The starting design is a 122-residue nanobody with no reliably defined position on its target, a fluoroacetyl-CoA-specific thioesterase-like domain-containing protein from Actinomycetes. Every structure and outcome described here is a computed prediction, and none has been measured.

Target sequence: MQIWRTPETVDLLTAAVAPGDRIDRSFEVGAGMLTDHVPGSPPVLSTPALIGLLEDTAAGILRPRLAPGASSVGTWIGVHHRAPALSGDRVDVAATVATVAGRWITFDVTASVAGRVIGNGQVTQTLIRATKA

Starting design: QVQLVESGGGVVQAGGSLRLSCAASGSKLEYYPTAWYRQAPGNVRRLVAAILPSGFFKNYEDSVRGRFTISRDNAENTVSLQMNSLKPEDTAIYYCNVDLTSITSTTSKYSWGQGTQVTVSS

Backbone model:
Amino acid sequence: MQIWRTPETVDLLTAAVAPGDRIDRSFEVGAGMLTDHVPGSPPVLSTPALIGLLEDTAAGILRPRLAPGASSVGTWIGVHHRAPALSGDRVDVAATVATVAGRWITFDVTASVAGRVIGNGQVTQTLIRATKA
Amino acid sequence: QVQLVESGGGVVQAGGSLRLSCAASGSKLEYYPTAWYRQAPGNVRRLVAAILPSGFFKNYEDSVRGRFTISRDNAENTVSLQMNSLKPEDTAIYYCNVDLTSITSTTSKYSWGQGTQVTVSS
């Protein structure tokens, strides 16, 4: 009798993902994404907002490929916030599949403004089977 | 091939409220970034509000912050824009937008509604 078994990714995606698969999206920095309540500092893209853009873009590779009853959830995030971005800047975000390990998909992620990297790192999305409501 | 249909536009006095709605078919809105844009006469189409798939990240143009609220109803597959304290400068055609960009596309791919007119009289 097995006490525990992690299922394969079979039946969790309608199409496979592979290392090198990539998505690019662009976002305008708006007031809701800026640093909040930091006296003496100029308003810049906040680290939580940067992370949100990176993770949401990476998950965008998976969402349209989820099988019925499947979901993806973020389970690890490691990001360097390297440079500021200002209100009105266009942030170009790229996410590339780095590894596929069963139901764990890890992405290399990068955010840039006008070709200058403002943040980069990795995020992991885990495929899960949603339970009945 | 997501189809978007806006509703809720009309004529309203300054200080009034309107609620725009955008119904989607062909895919789930919760998969994609969605937004409202507007185009005033003689101007380019500009972002008004956006909501990411997670729902926690909402973005607003400065001139509408505190007055407009974007929301998504996943069960009805709709995105809405509640517009309060309307001003004459809010007069525009409002468009619903979905970012359908995917790894099978070499360029950005968007779906747009036909637009709904909002007119705010002083």

Residues are numbered sequentially along each chain, without an antibody numbering scheme. Each substitution is made in the working design, the best one so far.

The first design carries Pro33→Asn in CDR1, where the uncertain pose leaves the proline's partners unknown. The Pro33→Asn variant is predicted to bind the target worse. It also fails to settle on a site, so contacts cannot explain the result. Proline restricts the backbone and may help shape this loop. Pro33 stays.

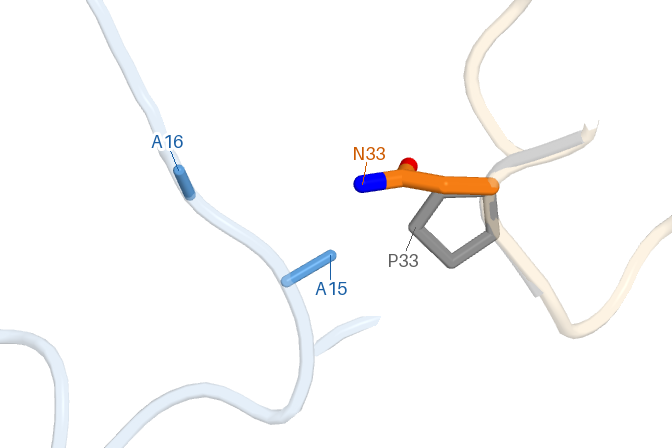
Pro33→Asn, with the earlier binder overlaid on the new pose, shows the old side chain in gray, the new one in orange, and target Ala15 and Ala16 in blue. Each close-up shows one of several predicted models, with close polar atoms joined by dashes; the discussion ignores those that don't recur across predictions.

Tyr31→Gly removes an aromatic side chain from CDR1, again with no dependable contacts to start from. The substitution is expected to render the binder less potent at binding the target. The pose remains unresolved, though losing a ring and loosening the backbone could both be costly. Tyr31 is retained.

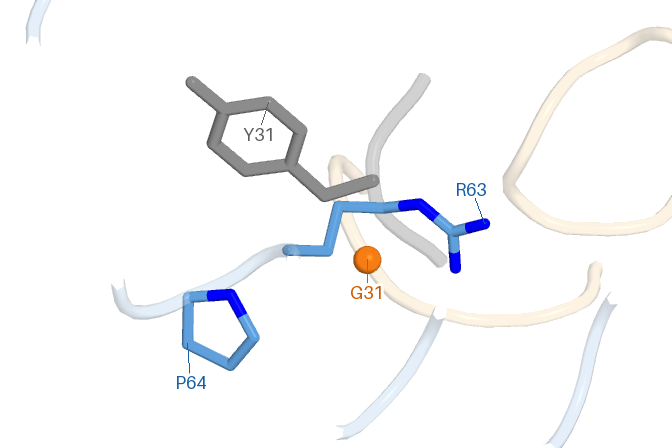
Tyr31→Gly is shown with target Arg63 and Pro64.

Lys109→Tyr exchanges a positive charge in CDR3, whose partners are likewise undefined, for an aromatic ring. According to the prediction, this variant binds the target far better than the working design. The nanobody now takes up a defined position, yet Tyr109 makes no lasting contact with the target. The benefit may be indirect, perhaps through the conformation of CDR3. This variant becomes the working design.

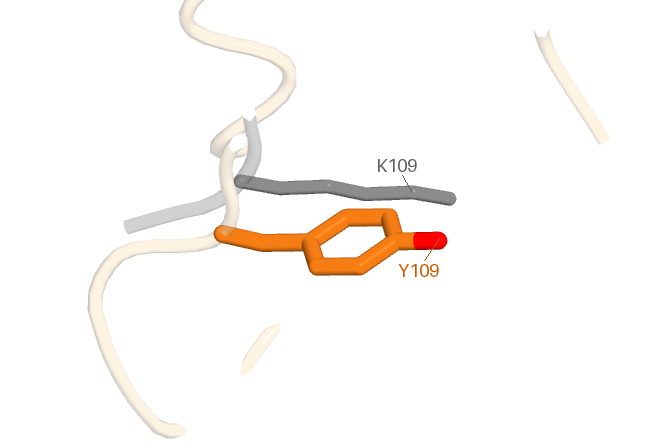
Lys109→Tyr is shown with no target residue near enough to draw.

Glu30→Tyr alters a CDR1 residue that only grazes target Arg63. The variant is computed to bind the target worse. The tyrosine makes equally little contact with Arg63, while binder Leu52 gains contact with target Leu53. These contacts do not account for the decline, although the glutamate's charge may be useful near the arginine even at a distance. Glu30 stays.

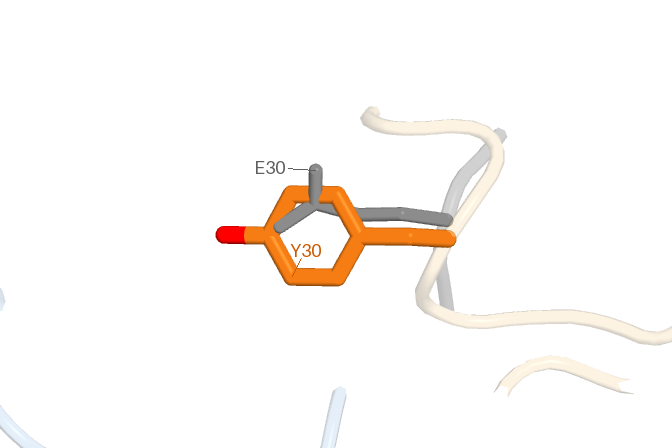
Glu30→Tyr appears alone, with no target residue within drawing range.

Tyr31→Asp puts a short acidic side chain in place of a ring that now rests against target Arg63 and Pro64. The substitution is predicted to render the binder far less potent at binding the target. The nanobody no longer holds a definite pose. A possible attraction to Arg63 seems a poor replacement for the ring's broad packing surface, a reading that also fits the glycine result. The tyrosine is kept.

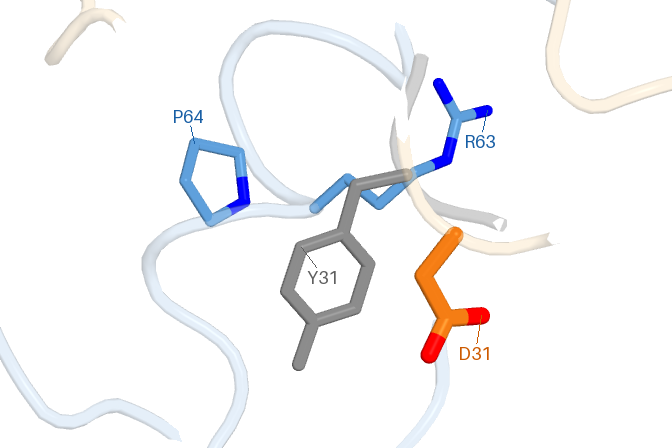
Tyr31→Asp is shown beside target Arg63 and Pro64.

Pro53→Ala changes a CDR2 residue that lies against target Asp56 and Arg63. According to the prediction, the variant binds the target better than the working design. Ala53 still touches Arg63, and its backbone now hydrogen-bonds to Asp56, as does the side chain of binder Ser54. Unlike proline, alanine has a backbone NH to offer a carboxylate, which probably contributes to the gain. Elsewhere, binder Pro33 meets target Phe27, and binder Thr101 loses contact with target Ile23. Ala53 is carried forward with Tyr109.

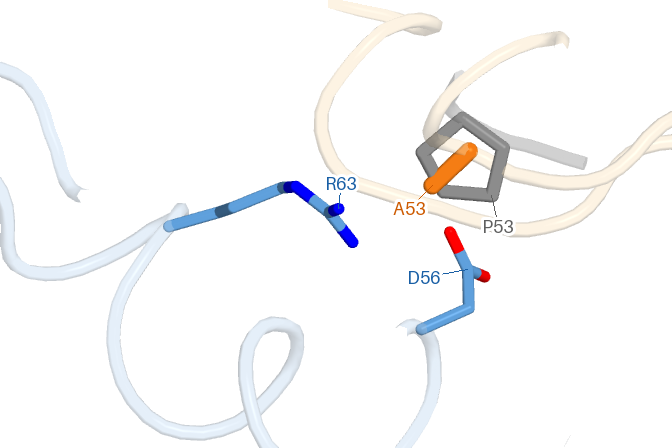
Pro53→Ala is shown with target Asp56 and Arg63.

Phe57→Leu, also in CDR2, replaces a ring that contacts Pro48 and Ala49 on a target helix. The variant is expected to bind the target better. Leu57 keeps only the Ala49 contact, while binder Phe56 comes to rest against target Gly52. The smaller hydrophobic side chain may let the loop fit the helix more closely, where glycine leaves room for the neighbouring ring. Leu57 joins the working design.

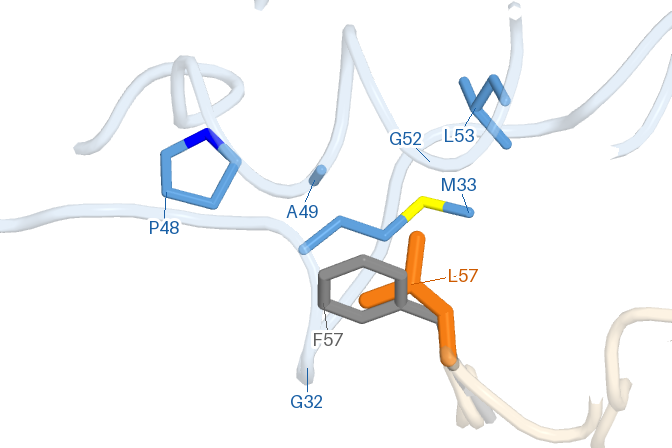
Phe57→Leu is shown among target residues including Met33, Pro48, Ala49 and Gly52.

Leu52→Asn places a polar side chain of similar size where the CDR2 leucine touches target Phe27, Leu53 and Asp56. In the calculation, it renders the binder less potent at binding the target. Asn52 retains only Asp56. Binder Leu57 picks up target Gly52 and Leu53, but binder Phe56 loses Gly52. An amide is probably a poor match for the nonpolar patch formed by Phe27 and Leu53, and the binder keeps Leu52.

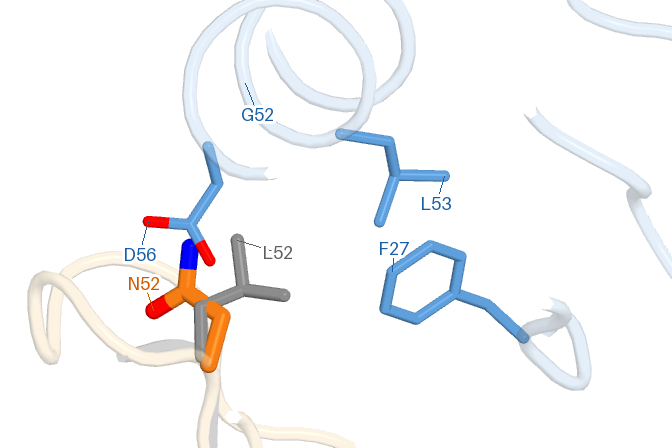
Leu52→Asn is shown with target Phe27, Gly52, Leu53 and Asp56.

Ala53→Trp introduces a large ring system where alanine touches target Arg63 and bonds through its backbone to target Asp56. According to the prediction, this variant binds the target far worse than the working design. The tryptophan hydrogen-bonds to both the backbone and side chain of Asp56 and lies against target Asp56, Ala59 and Arg63. Binder Ser54, however, loses its backbone and side-chain bonds to Asp56. The bulk apparently disturbs a polar arrangement worth more than the added contacts. Ala53 stays.

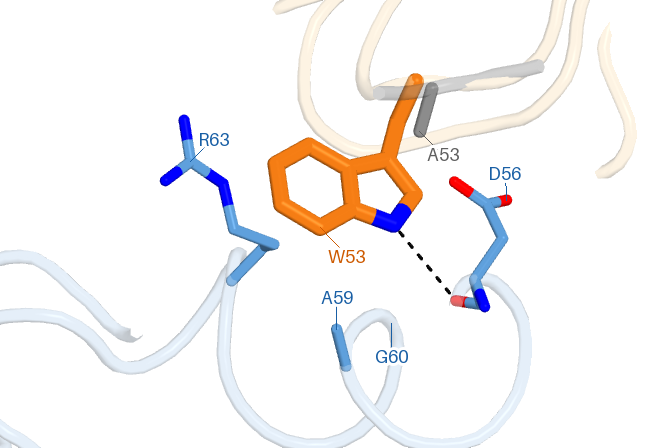
Ala53→Trp is shown with target Asp56, Ala59, Gly60 and Arg63.

Tyr31→Phe removes just the hydroxyl from the ring lying on target Arg63 and Pro64. The variant is predicted to bind the target about equally well. Phenylalanine keeps both partners. Taken with the glycine and aspartate designs, this suggests that the ring does the work and the hydroxyl adds little. The working design keeps Tyr31.

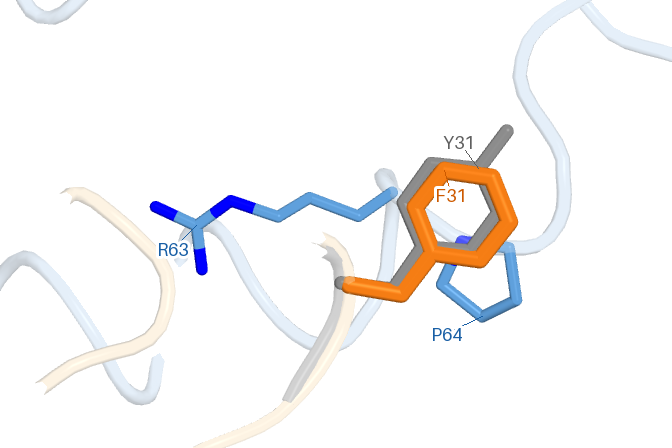
Tyr31→Phe is shown next to target Arg63 and Pro64.

Thr101→Ser takes a methyl group from a CDR3 residue whose backbone hydrogen-bonds to target Arg25. The substitution is expected to render the binder less potent at binding the target. Ser101 lacks that bond and merely brushes target Ile23, Asp24 and Arg25. Threonine's branched side chain may hold the backbone in the right shape to meet this strand. Thr101 is retained.

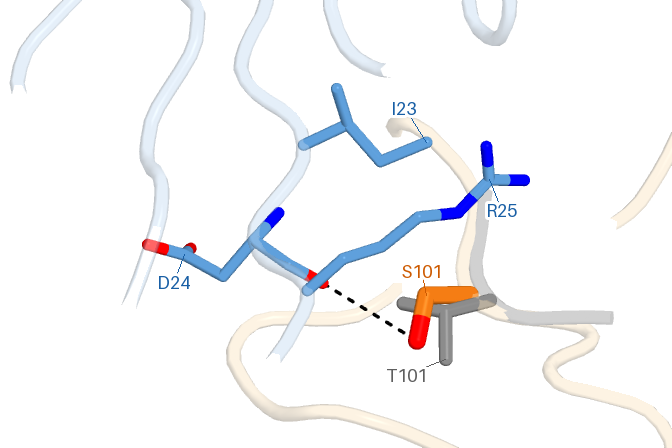
Thr101→Ser is shown with target Ile23, Asp24 and Arg25.

Ala53→Leu sets a larger aliphatic side chain where alanine engages target Asp56 and Arg63. According to the prediction, the variant binds the target far worse than the working design. Leu53 of the binder keeps the backbone bond to Asp56 and presses against target Asp56, Ala59 and Arg63. Yet binder Ser54 loses its side-chain bond to Asp56, and binder Phe56 leaves target Gly52. As with tryptophan, extra volume here seems to come at the neighbours' expense. Alanine remains.

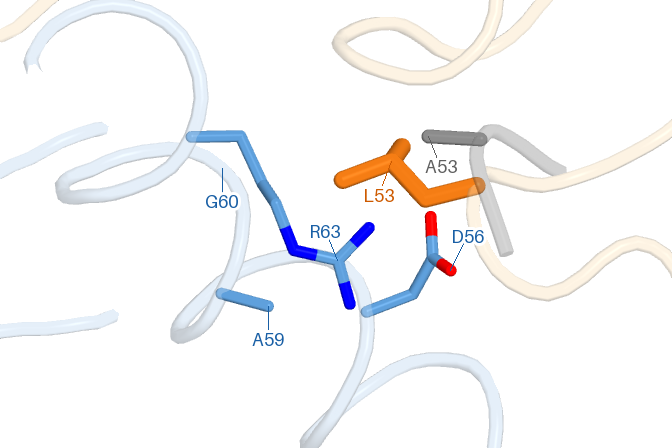
Ala53→Leu is shown beside target Asp56, Ala59, Gly60 and Arg63.

Ile103→Trp enlarges a CDR3 residue nestled among target Asp21, Arg22, Ile61 and Arg65. The variant is computed to bind the target worse. Trp103 reaches Asp21 and Arg65 but loses Arg22 and Ile61, while binder Leu57 gains contact with target Met33. The flat, rigid indole probably fits between strand and helix less well than a compact branched side chain. Ile103 stays.

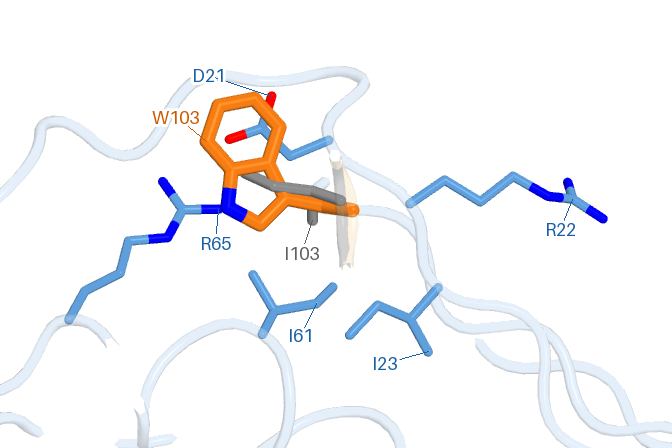
Ile103→Trp is shown with target Asp21, Arg22, Ile23, Ile61 and Arg65.

Pro33→Leu changes the CDR1 proline, which now sits against target Arg25 and Phe27. The substitution is predicted to render the binder far less potent at binding the target. Leucine keeps Phe27 but loses Arg25. Since both a polar and a hydrophobic replacement fall short, proline's compact shape and backbone constraint are the likely assets. Pro33 is kept.

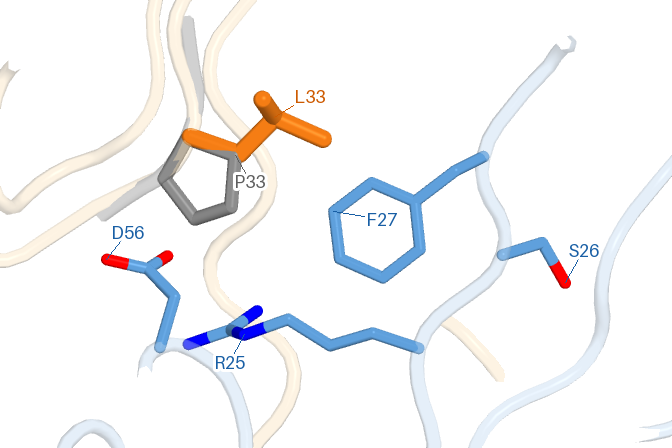
Pro33→Leu is shown with target Arg25, Ser26, Phe27 and Asp56.

Asn59→Lys replaces a CDR2 amide that hydrogen-bonds to the backbone of target Glu28, Gly30 and Ala31 and lies against Gly30 and Met33. According to the prediction, this variant binds the target worse than the working design. Lysine touches Glu28, Gly30 and Met33 and forms a salt bridge with Glu28, but the bonds to the backbone disappear. Binder Leu47 also loses Glu28, while binder Leu57 gains target Met33 and Leu53. The charge pair apparently cannot repay the loss of well-aligned hydrogen bonds. Asn59 stays.

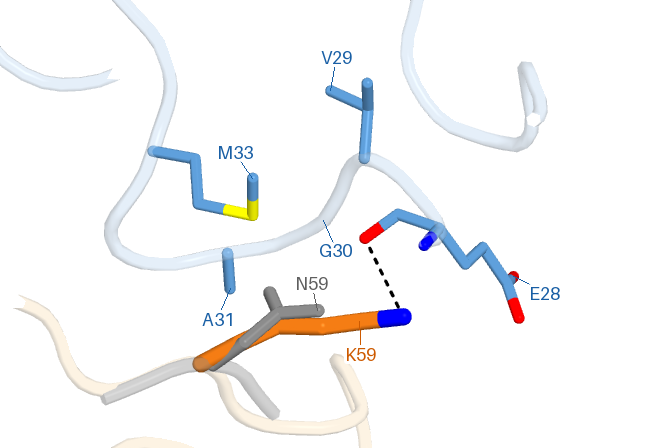
Asn59→Lys is shown with target Glu28, Val29, Gly30, Ala31 and Met33.

Tyr32→Ser shortens a CDR1 side chain that leans on target Pro64. The variant is expected to bind the target far worse. Ser32 loses Pro64 and only skims target Arg25. In CDR3, Thr101 loses its bond to Arg25, and Ile103 parts from target Ile61. The tyrosine therefore seems both to cover Pro64 and to support CDR3, and it is retained.

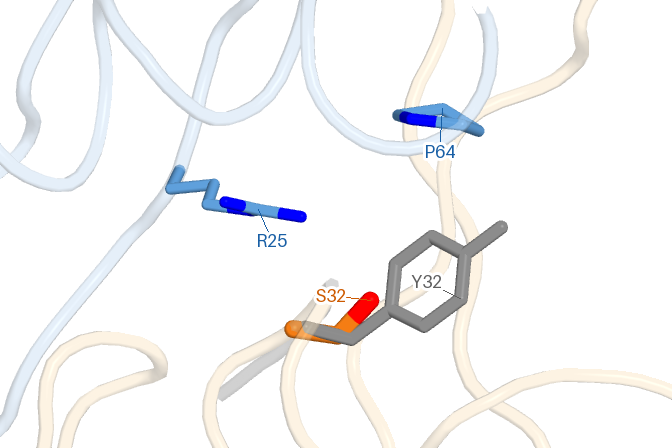
Tyr32→Ser is shown with target Arg25 and Pro64.

The best design overall is Pro53→Ala/Phe57→Leu/Lys109→Tyr. It is predicted to bind far better than the starting design, with a confidently modelled interface.

Final design: QVQLVESGGGVVQAGGSLRLSCAASGSKLEYYPTAWYRQAPGNVRRLVAAILASGFLKNYEDSVRGRFTISRDNAENTVSLQMNSLKPEDTAIYYCNVDLTSITSTTSYYSWGQGTQVTVSS

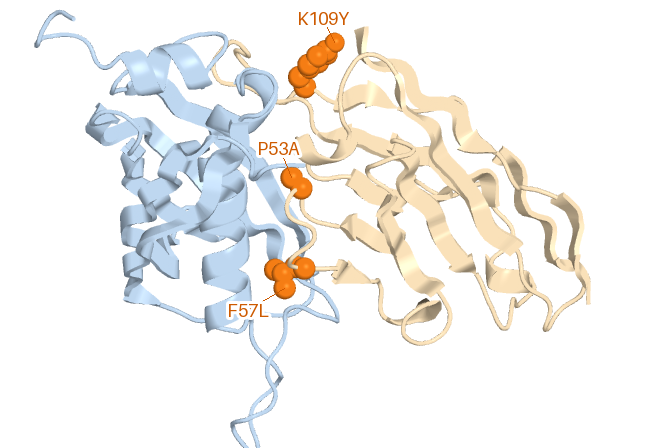
The final complex shows the target in pale blue and the binder in pale orange, with the Pro53→Ala/Phe57→Leu/Lys109→Tyr side chains as orange spheres.

The predictions favor a binder that spans the target's strand and loop from Asp21 to Met33 and the helical surface beside them. In CDR1, they favor aromatic rings at positions 31 and 32 by target Pro64, with tyrosine or phenylalanine serving at 31, and proline at 33 against target Arg25 and Phe27. Glutamate is preferred to tyrosine at 30.

In CDR2, they favor hydrophobic Leu52 against target Phe27 and Leu53, and a small residue with a free backbone NH at 53, so that it and Ser54 can both bond to target Asp56. Leucine is preferred to phenylalanine at 57, and the amide of Asn59 suits the target backbone around Gly30. In CDR3, Asp99 forms a salt bridge with target Arg25, though no substitution tests its worth. Branched Thr101 and Ile103 are favored at the interface, and Tyr109 helps without steady target contact.

The predictions argue against bulk at binder positions 53 and 103, a polar side chain at 52, and removal of the CDR1 rings. They also disfavor new packing or a new salt bridge when it costs existing hydrogen bonds to target Asp56 or to the target backbone.